# Substitutions in a minibinder against a Burkholderiales universal stress protein

The target is a universal stress protein from Burkholderiales.

Target sequence: MFKHILVPVDGSKTSMLAVSKAAALAKTFGSAVTAVSVIDPYPFTGVGADFVYGQAQYAHAAAAQANAALDAARNAMTEAGVPVSTVVGEGQPVHDGILRAQQSAGADLIVMGSHGRRGLQRLVLGSVTQRVLGAVHVPVLVVRD

Starting minibinder: MTLLYKDDDFYFYQIDDTNLIFAIKKNPDGSFSVVIIVFDDELSEEEIKEIEELLDDLKELFQ

Computed backbone of the complex, before any changes:
Amino acid sequence: MFKHILVPVDGSKTSMLAVSKAAALAKTFGSAVTAVSVIDPYPFTGVGADFVYGQAQYAHAAAAQANAALDAARNAMTEAGVPVSTVVGEGQPVHDGILRAQQSAGADLIVMGSHGRRGLQRLVLGSVTQRVLGAVHVPVLVVRD
Amino acid sequence: MTLLYKDDDFYFYQIDDTNLIFAIKKNPDGSFSVVIIVFDDELSEEEIKEIEELLDDLKELFQ
Repeated sequence: MFKHILVPVDGSKTSMLAVSKAAALAKTFGSAVTAVSVIDPYPFTGVGADFVYGQAQYAHAAAAQANAALDAARNAMTEAGVPVSTVVGEGQPVHDGILRAQQSAGADLIVMGSHGRRGLQRLVLGSVTQRVLGAVHVPVLVVRD
Repeated sequence: MTLLYKDDDFYFYQIDDTNLIFAIKKNPDGSFSVVIIVFDDELSEEEIKEIEELLDDLKELFQ
């Protein structure tokens, strides 16, 4: 049924839980997976030498973090025998990067993590999830710890 | 399905005999937003098949 699953990853425990569930779904459906890590390309608003220096240090750290998250997702999918691609996306705000990745990959399902909540609050959708839902026309599966 | 909760946006249902939550919202433009909430537990093959059947029944909503 689902041919291509998009999995946003950020290196968190919750995002790796989403990777695990996406792998289980992909094995059953025979799907391919694209893991996307979205970075904010322009987080600083200042000018001058401190701005330039801070931007360079940020870009290096953001890329390293994104690649580490993508490597972990790729390893998990490879161990599960699931065809996987990884992509570094850019977006401000982050949900725009997820939308662009969904469209570019032609994903028909998004699997994403959300931190756990208790009691009736476990039904509350996070702000990124709600923004993604407002932008995409595919179902979203939310994985909670 | 058993309705658990409704907020201003979504209706939330528990899928019978599972821990899965199905949530749906009708958007102002006539489209639908569909969410399935899966918790930390192992996702069984039966639960995956329930998800597939539900989303297949709803697939015209994503056109």

Every structure and binding effect described here comes from computational prediction, not measurement.

## Variant 1: F10L/E52R

The binder's loop residue F10 rests on target L125 and L133, while E52, in its helix, lies against target M1 and F29. With both replaced, the design is expected to be a weaker binder.

L10 only grazes L125 and misses L133. R52 keeps F29 and hydrogen-bonds to the target backbone at T28, but leaves M1. The new bond probably does not repay the lost nonpolar contact.

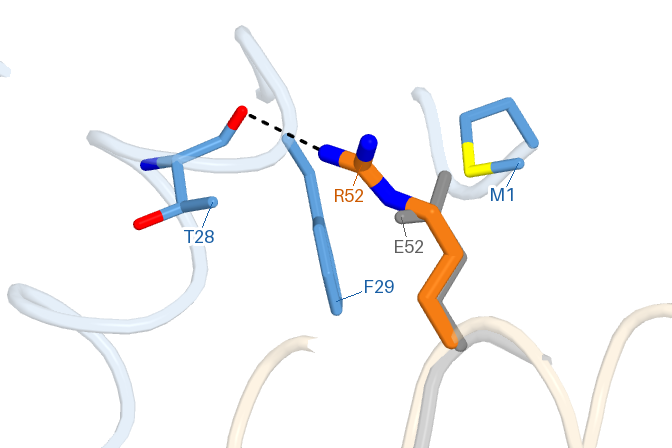
E52R near target M1, T28 and F29, with the old side chain gray, the new one orange and target residues blue. In every panel, a dashed line is a polar contact in that particular model; some don't hold up in repeat predictions, and the text doesn't count them.

## Variant 2: F12L/F39Y/E52L

In the starting design, strand residue F12 touches target L123, loop residue F39 meets target R122 and R144, and E52 contacts target M1 and F29. The predicted effect is strongly negative.

No reliable complex emerges, so the new contacts are unknown. Losing the ring at position 12 may matter, but any of the substitutions could be responsible.

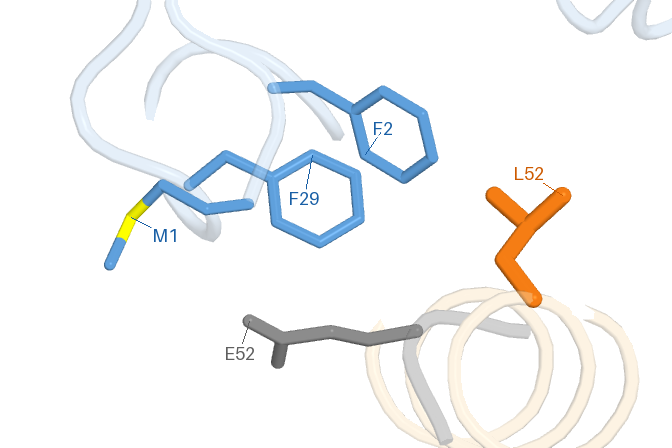
E52L with target M1, F2 and F29.

## Variant 3: F12N/V38W/F62M

Binder F12 covers target L123. V38, in the strand that pairs with the target's sheet, touches target K21 and L141, and helix residue F62 sits on target V138 and P139. The calculation disfavors this variant.

W38 adds target L25 and M62 keeps its partners, but N12 hardly reaches L123. Binder Y5 slips off L123, and F10 moves onto it, abandoning target L125 and L133. A small polar residue probably covers this leucine patch poorly.

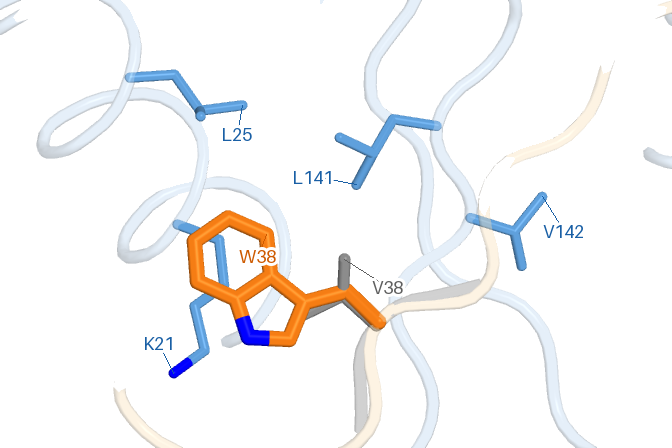
V38W among target K21, L25, L141 and V142.

## Variant 4: D40A/I48T/I51F

Binder loop residue D40 touches target L17 and D145 and pairs its backbone with R144. In the helix, I48 nestles among target A24, L25, T28 and F29, while I51 brushes target L141. This is expected to be a much weaker binder.

The model cannot place it with confidence. One plausible cause is that threonine is too small and polar for the largely hydrophobic site around I48.

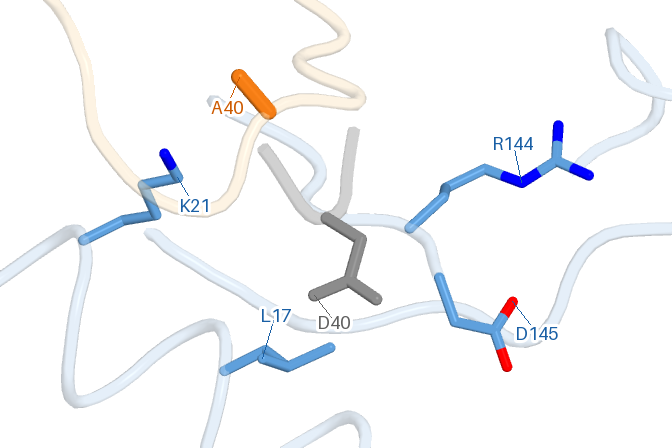
D40A beside target L17, K21, R144 and D145.

## Variant 5: F12Y/N27R/K59R

Binder F12 lies on target L123, whereas N27, in a strand, and K59, in the helix, have no consistent target partner. The predicted effect is positive, and this becomes the running best.

Y12 retains L123 and adds a hydrogen bond to its backbone. R27 bonds to target H137 and the backbone of L133 and V136, while R59 just reaches target M1. Tyrosine and arginine can both donate hydrogen bonds to exposed carbonyls, which may explain the gain, although no substitution is isolated.

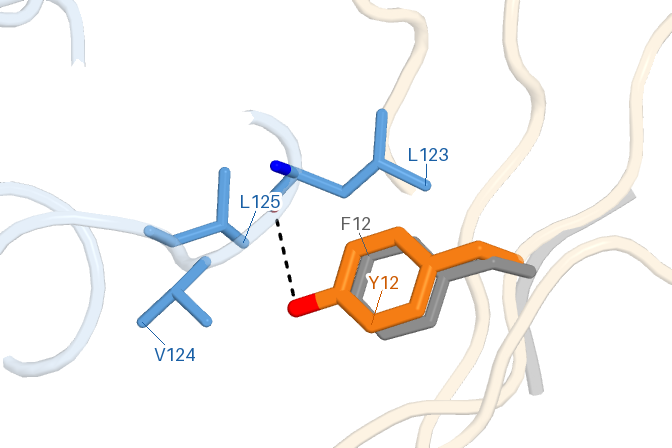
F12Y next to target L123, V124 and L125.

## Variant 6: D40E/D41E

In the running best, the backbones of binder D40 and D41 hydrogen-bond to target K21. D40 also touches target L17 and D145 and pairs with R144. Lengthening both acids is favored by the calculation, and both substitutions are carried forward.

The backbone bonds persist, binder F39 gains its own to K21, and E40 no longer touches D145. Less contact between like charges, or a better-seated loop, could account for the improvement.

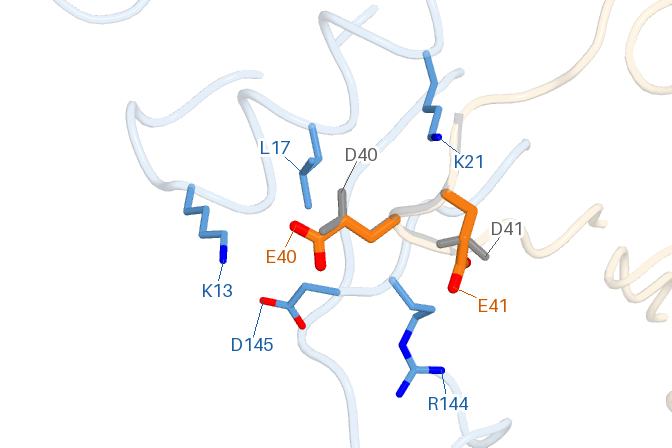
D40E and D41E with target K13, L17, K21, R144 and D145.

## Variant 7: F39Y/I51L/L55V

Binder F39 now lies against target R144 and bonds through its backbone to K21. In the helix, I51 touches target L141, and L55 touches target F2 and P139. These conservative substitutions are strongly disfavored by the calculation.

Y39 keeps R144 but loses the K21 bond, L51 makes only glancing contacts, and V55 trades P139 for target M1. The helix may fit less snugly, since even similar hydrophobic residues differ in reach and branching.

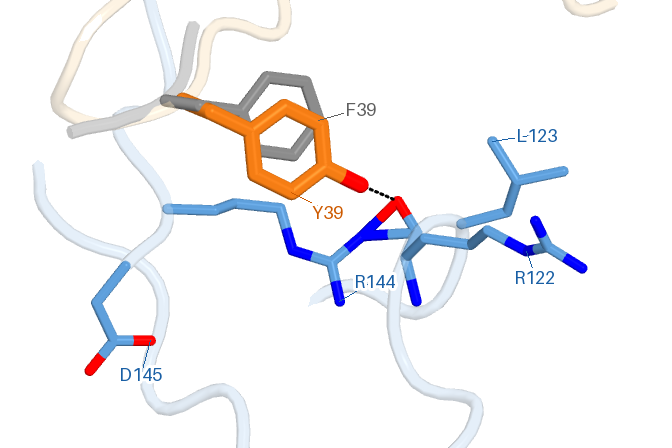
F39Y near target R122, L123, R144 and D145.

## Variant 8: F10Y/S33D/V35A

Binder F10 contacts target L125 and L133. In the pairing strand, S33 touches L133 and hydrogen-bonds to its backbone, while V35 meets L133 and target V142. The predicted effect is about neutral, and the running best stays.

Y10 keeps both leucines and adds target Q130. D33 loses the hydrogen bond and A35 loses V142, though both still touch L133. Gains and losses may cancel, or each may be minor.

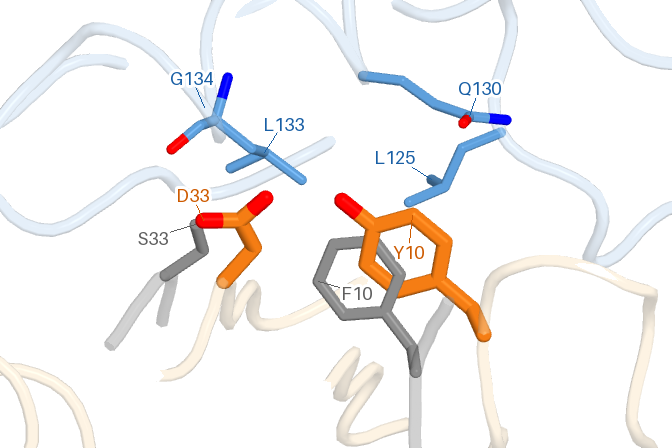
F10Y and S33D around target L125, Q130, L133 and G134.

## Variant 9: F22V/F39G

Binder strand residue F22 has no persistent target contact, while F39 leans on target R144 and bonds to K21. The result is expected to be a weaker binder.

G39 preserves the backbone bond to K21 but has no side chain to offer R144, and V22 remains away from the target. Glycine may loosen the loop, or the smaller residue at 22 may weaken the binder's own fold.

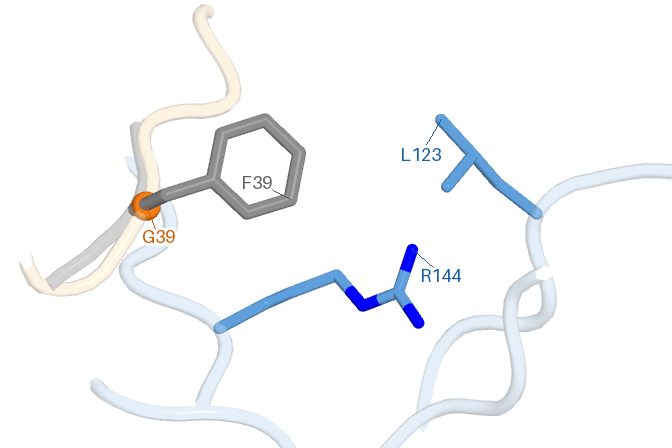
F39G with target L123 and R144.

## Variant 10: R27W/I48S/F62V

Binder R27 hydrogen-bonds to target L133, V136 and H137, and I48 fills the site formed by target A24, L25, T28 and F29. F62 covers target H137, V138 and P139, with a backbone bond to H137. The predicted effect is large and negative.

No dependable binding arrangement is found. Tryptophan cannot reproduce arginine's fan of hydrogen-bond donors, and serine, like threonine earlier, seems a poor match for position 48. The share due to V62 is unknown.

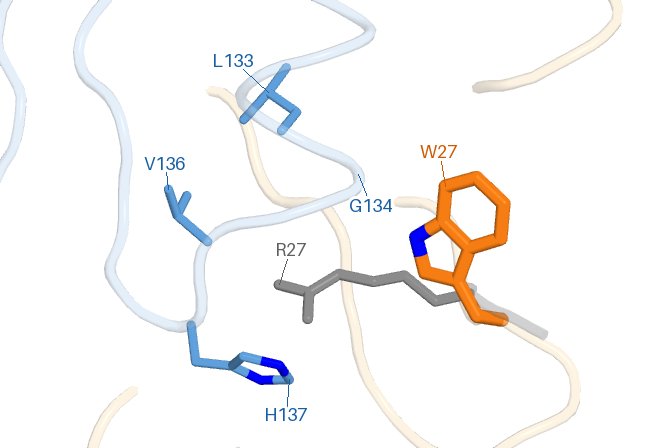
R27W laid onto the earlier design's pose, beside target L133, G134, V136 and H137.

## Variant 11: D56E/F62Y

On the binder's helix, D56 touches target M1, and F62 lies across target H137, V138 and P139. The calculation disfavors the pair.

E56 bonds to the M1 backbone and reaches target F2. Y62 keeps the same neighbors but loses the backbone bond to H137, while binder L55 leaves P139 and V34 unpairs from target V140. The helix may have shifted unfavorably despite its new contacts.

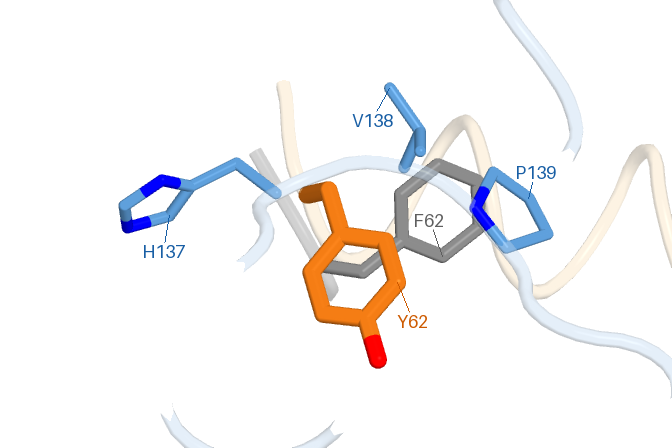
F62Y against target H137, V138 and P139.

## Variant 12: K49D/D56E

Binder helix residues K49 and D56 touch target T28 and M1, respectively. The calculation shows essentially no preference, so neither substitution is kept.

D49 makes only faint contact with T28, and E56 stays on M1. Both positions seem tolerant, even of a charge reversal at 49. This points to F62Y as the likelier liability in the previous variant.

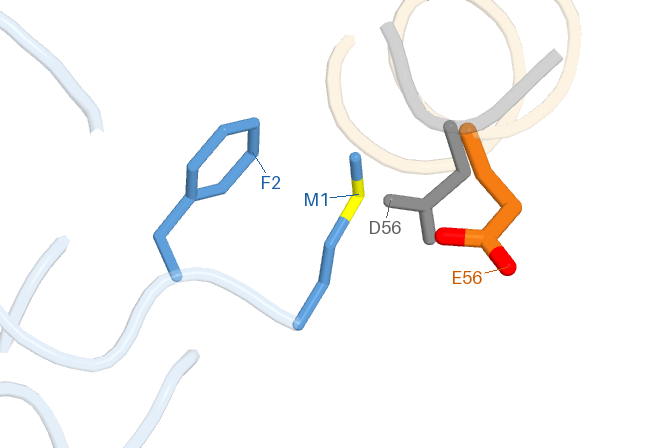
D56E near target M1 and F2.

## Variant 13: S33A/F62H

Binder S33 touches target L133 and bonds to its backbone, while F62 spans target H137 through P139. The predicted effect is negative.

A33 loses hold of the target. H62 keeps H137 and V138, but gives up P139 and the backbone bond, and binder R27 also stops bonding to H137. Since variant 8 tolerates losing the serine's hydrogen bond, a polar histidine beside V138 may be the larger problem.

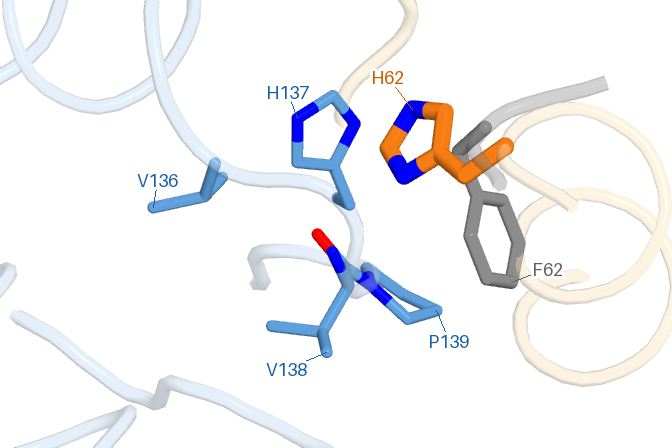
F62H with target V136, H137, V138 and P139.

## Variant 14: Y12R/F62M

Binder Y12 rests on target L123, and F62 on target H137, V138 and P139. This variant is expected to be a far weaker binder.

R12 and M62 keep those neighbors, but the backbone bond to H137 disappears, and binder F10 and S33 lose their side-chain contact with target L133. These changes only partly explain so large a drop. A charged, flexible arginine is probably a poor replacement for a ring among leucines.

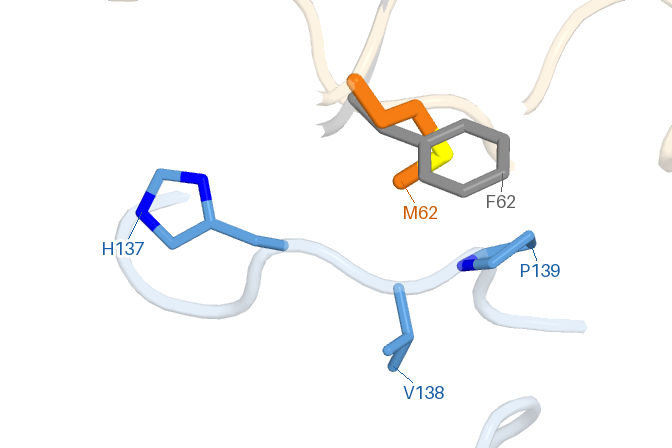
F62M beside target H137, V138 and P139.

## Variant 15: L55Y/R59A

In the binder's helix, L55 sits against target F2 and P139, while R59 only skims target M1. The combination is disfavored by the calculation.

Y55 keeps both partners and bonds to the backbone of target V140, which loses its pairing with binder V34. A59 makes no lasting contact. The tyrosine may merely exchange one bond for another while crowding the site, though losing the arginine could also contribute.

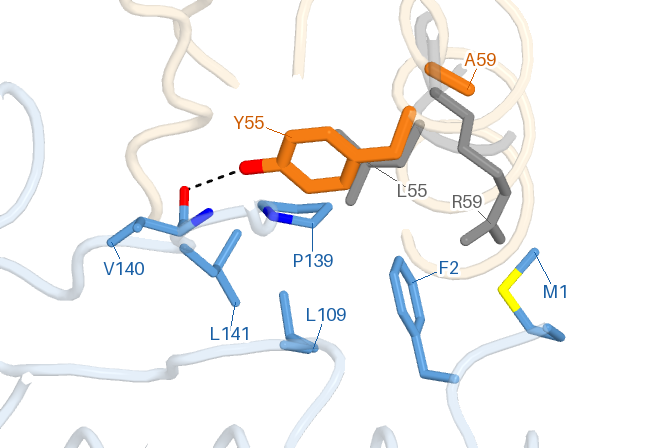
L55Y and R59A among target M1, F2, L109, P139, V140 and L141.

## Variant 16: Y12M/E52L/Q63L

Binder Y12 contacts target L123, E52 contacts target M1 and F29, and the terminal Q63 brushes target H137. The predicted effect is sharply negative.

The modelled complex is too uncertain to read. Like variant 2, this one combines E52L with loss of the ring at 12, so the two cannot be separated. Added hydrophobicity alone does not appear to be enough.

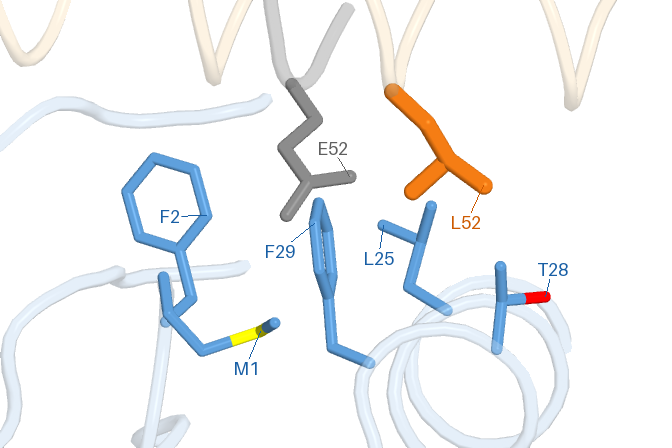
E52L near target M1, F2, L25, T28 and F29.

## Variant 17: F10Y/Y12L/E42Q

Binder F10 and Y12 together cover target L123, L125 and L133, and loop residue E42 lightly touches target K21. The calculation heavily disfavors this variant.

Again the binder finds no trustworthy placement. Because F10Y is tolerated in variant 8 and E42 is peripheral, Y12L is the main suspect. Leucine may lack the broad, flat surface that position 12 seems to need.

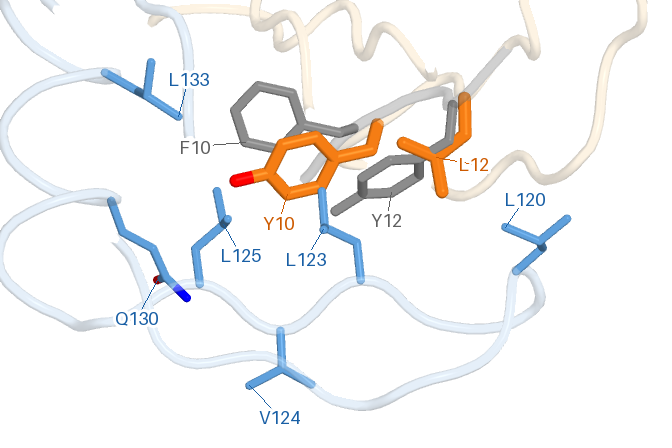
F10Y and Y12L with target L120, L123, V124, L125, Q130 and L133.

## Variant 18: V35A/I37V/F62V

In the binder's pairing strand, V35 touches target L133 and V142, and I37 touches target L125. F62 lies over target H137, V138 and P139. With all three made smaller, the design is expected to be a stronger binder and becomes the running best.

A35 keeps L133, and V37 meets V142 and target R144. Binder Y12 now touches L125 and bonds to its backbone. V62 releases P139 but keeps V138 and the backbone bond to H137. A slimmer strand may let the target's leucine-rich loop settle against Y12, though no single substitution can be credited. V62's presence here also suggests that R27W or I48S drives the decline in variant 10.

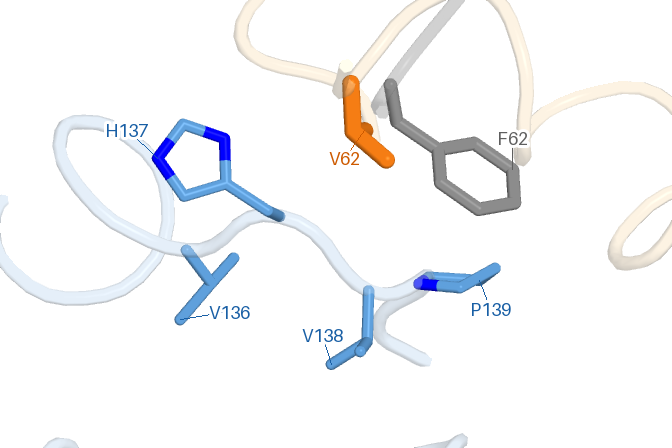
F62V next to target V136, H137, V138 and P139.

## The resulting design

Variant 18 is the best design overall, carrying F12Y/N27R/V35A/I37V/D40E/D41E/K59R/F62V. It is expected to be a much stronger binder than the starting design, and its interface is predicted with confidence.

Final sequence: MTLLYKDDDFYYYQIDDTNLIFAIKKRPDGSFSVAIVVFEEELSEEEIKEIEELLDDLRELVQ

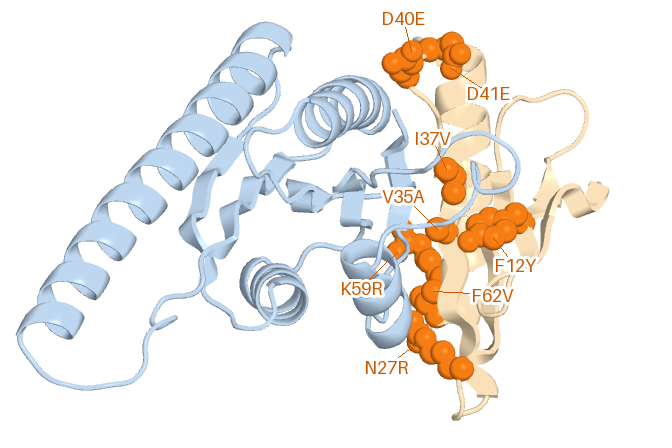
The whole final complex, with the target pale blue, the binder pale orange and side chains that differ from the start as orange spheres.

## What this target wants from a binder

The predictions favor a binder strand that extends the target's sheet, with I36, V38 and E40 pairing along target V140, V142 and R144. Small hydrophobic residues suit binder positions 35 and 37. The following loop does best with phenylalanine at 39 and glutamates at 40 and 41, its backbone bonding to target K21.

Beside the sheet, target L123, L125 and L133 favor aromatic cover from binder positions 10 and 12, with tyrosine at 12 also able to bond to the target backbone. Every variant without a ring at 12 is disfavored. Arginine at binder position 27 supplies donors to the target backbone at L133, G134 and V136.

On the binder's helix, the predictions favor isoleucine at 48 against target A24, L25, T28 and F29, and leucine at 55 against target F2, L109 and P139. In the final design, binder R59 bonds to the backbone of target M1. Phenylalanine or valine at 62 can cover target V138 while preserving the backbone bond to H137.

The calculations argue against small polar residues at binder position 48, tyrosine or glycine at 39, replacing E52 or L55, and methionine, tyrosine or histidine at 62. Because these substitutions all come in combinations, each preference remains an inference.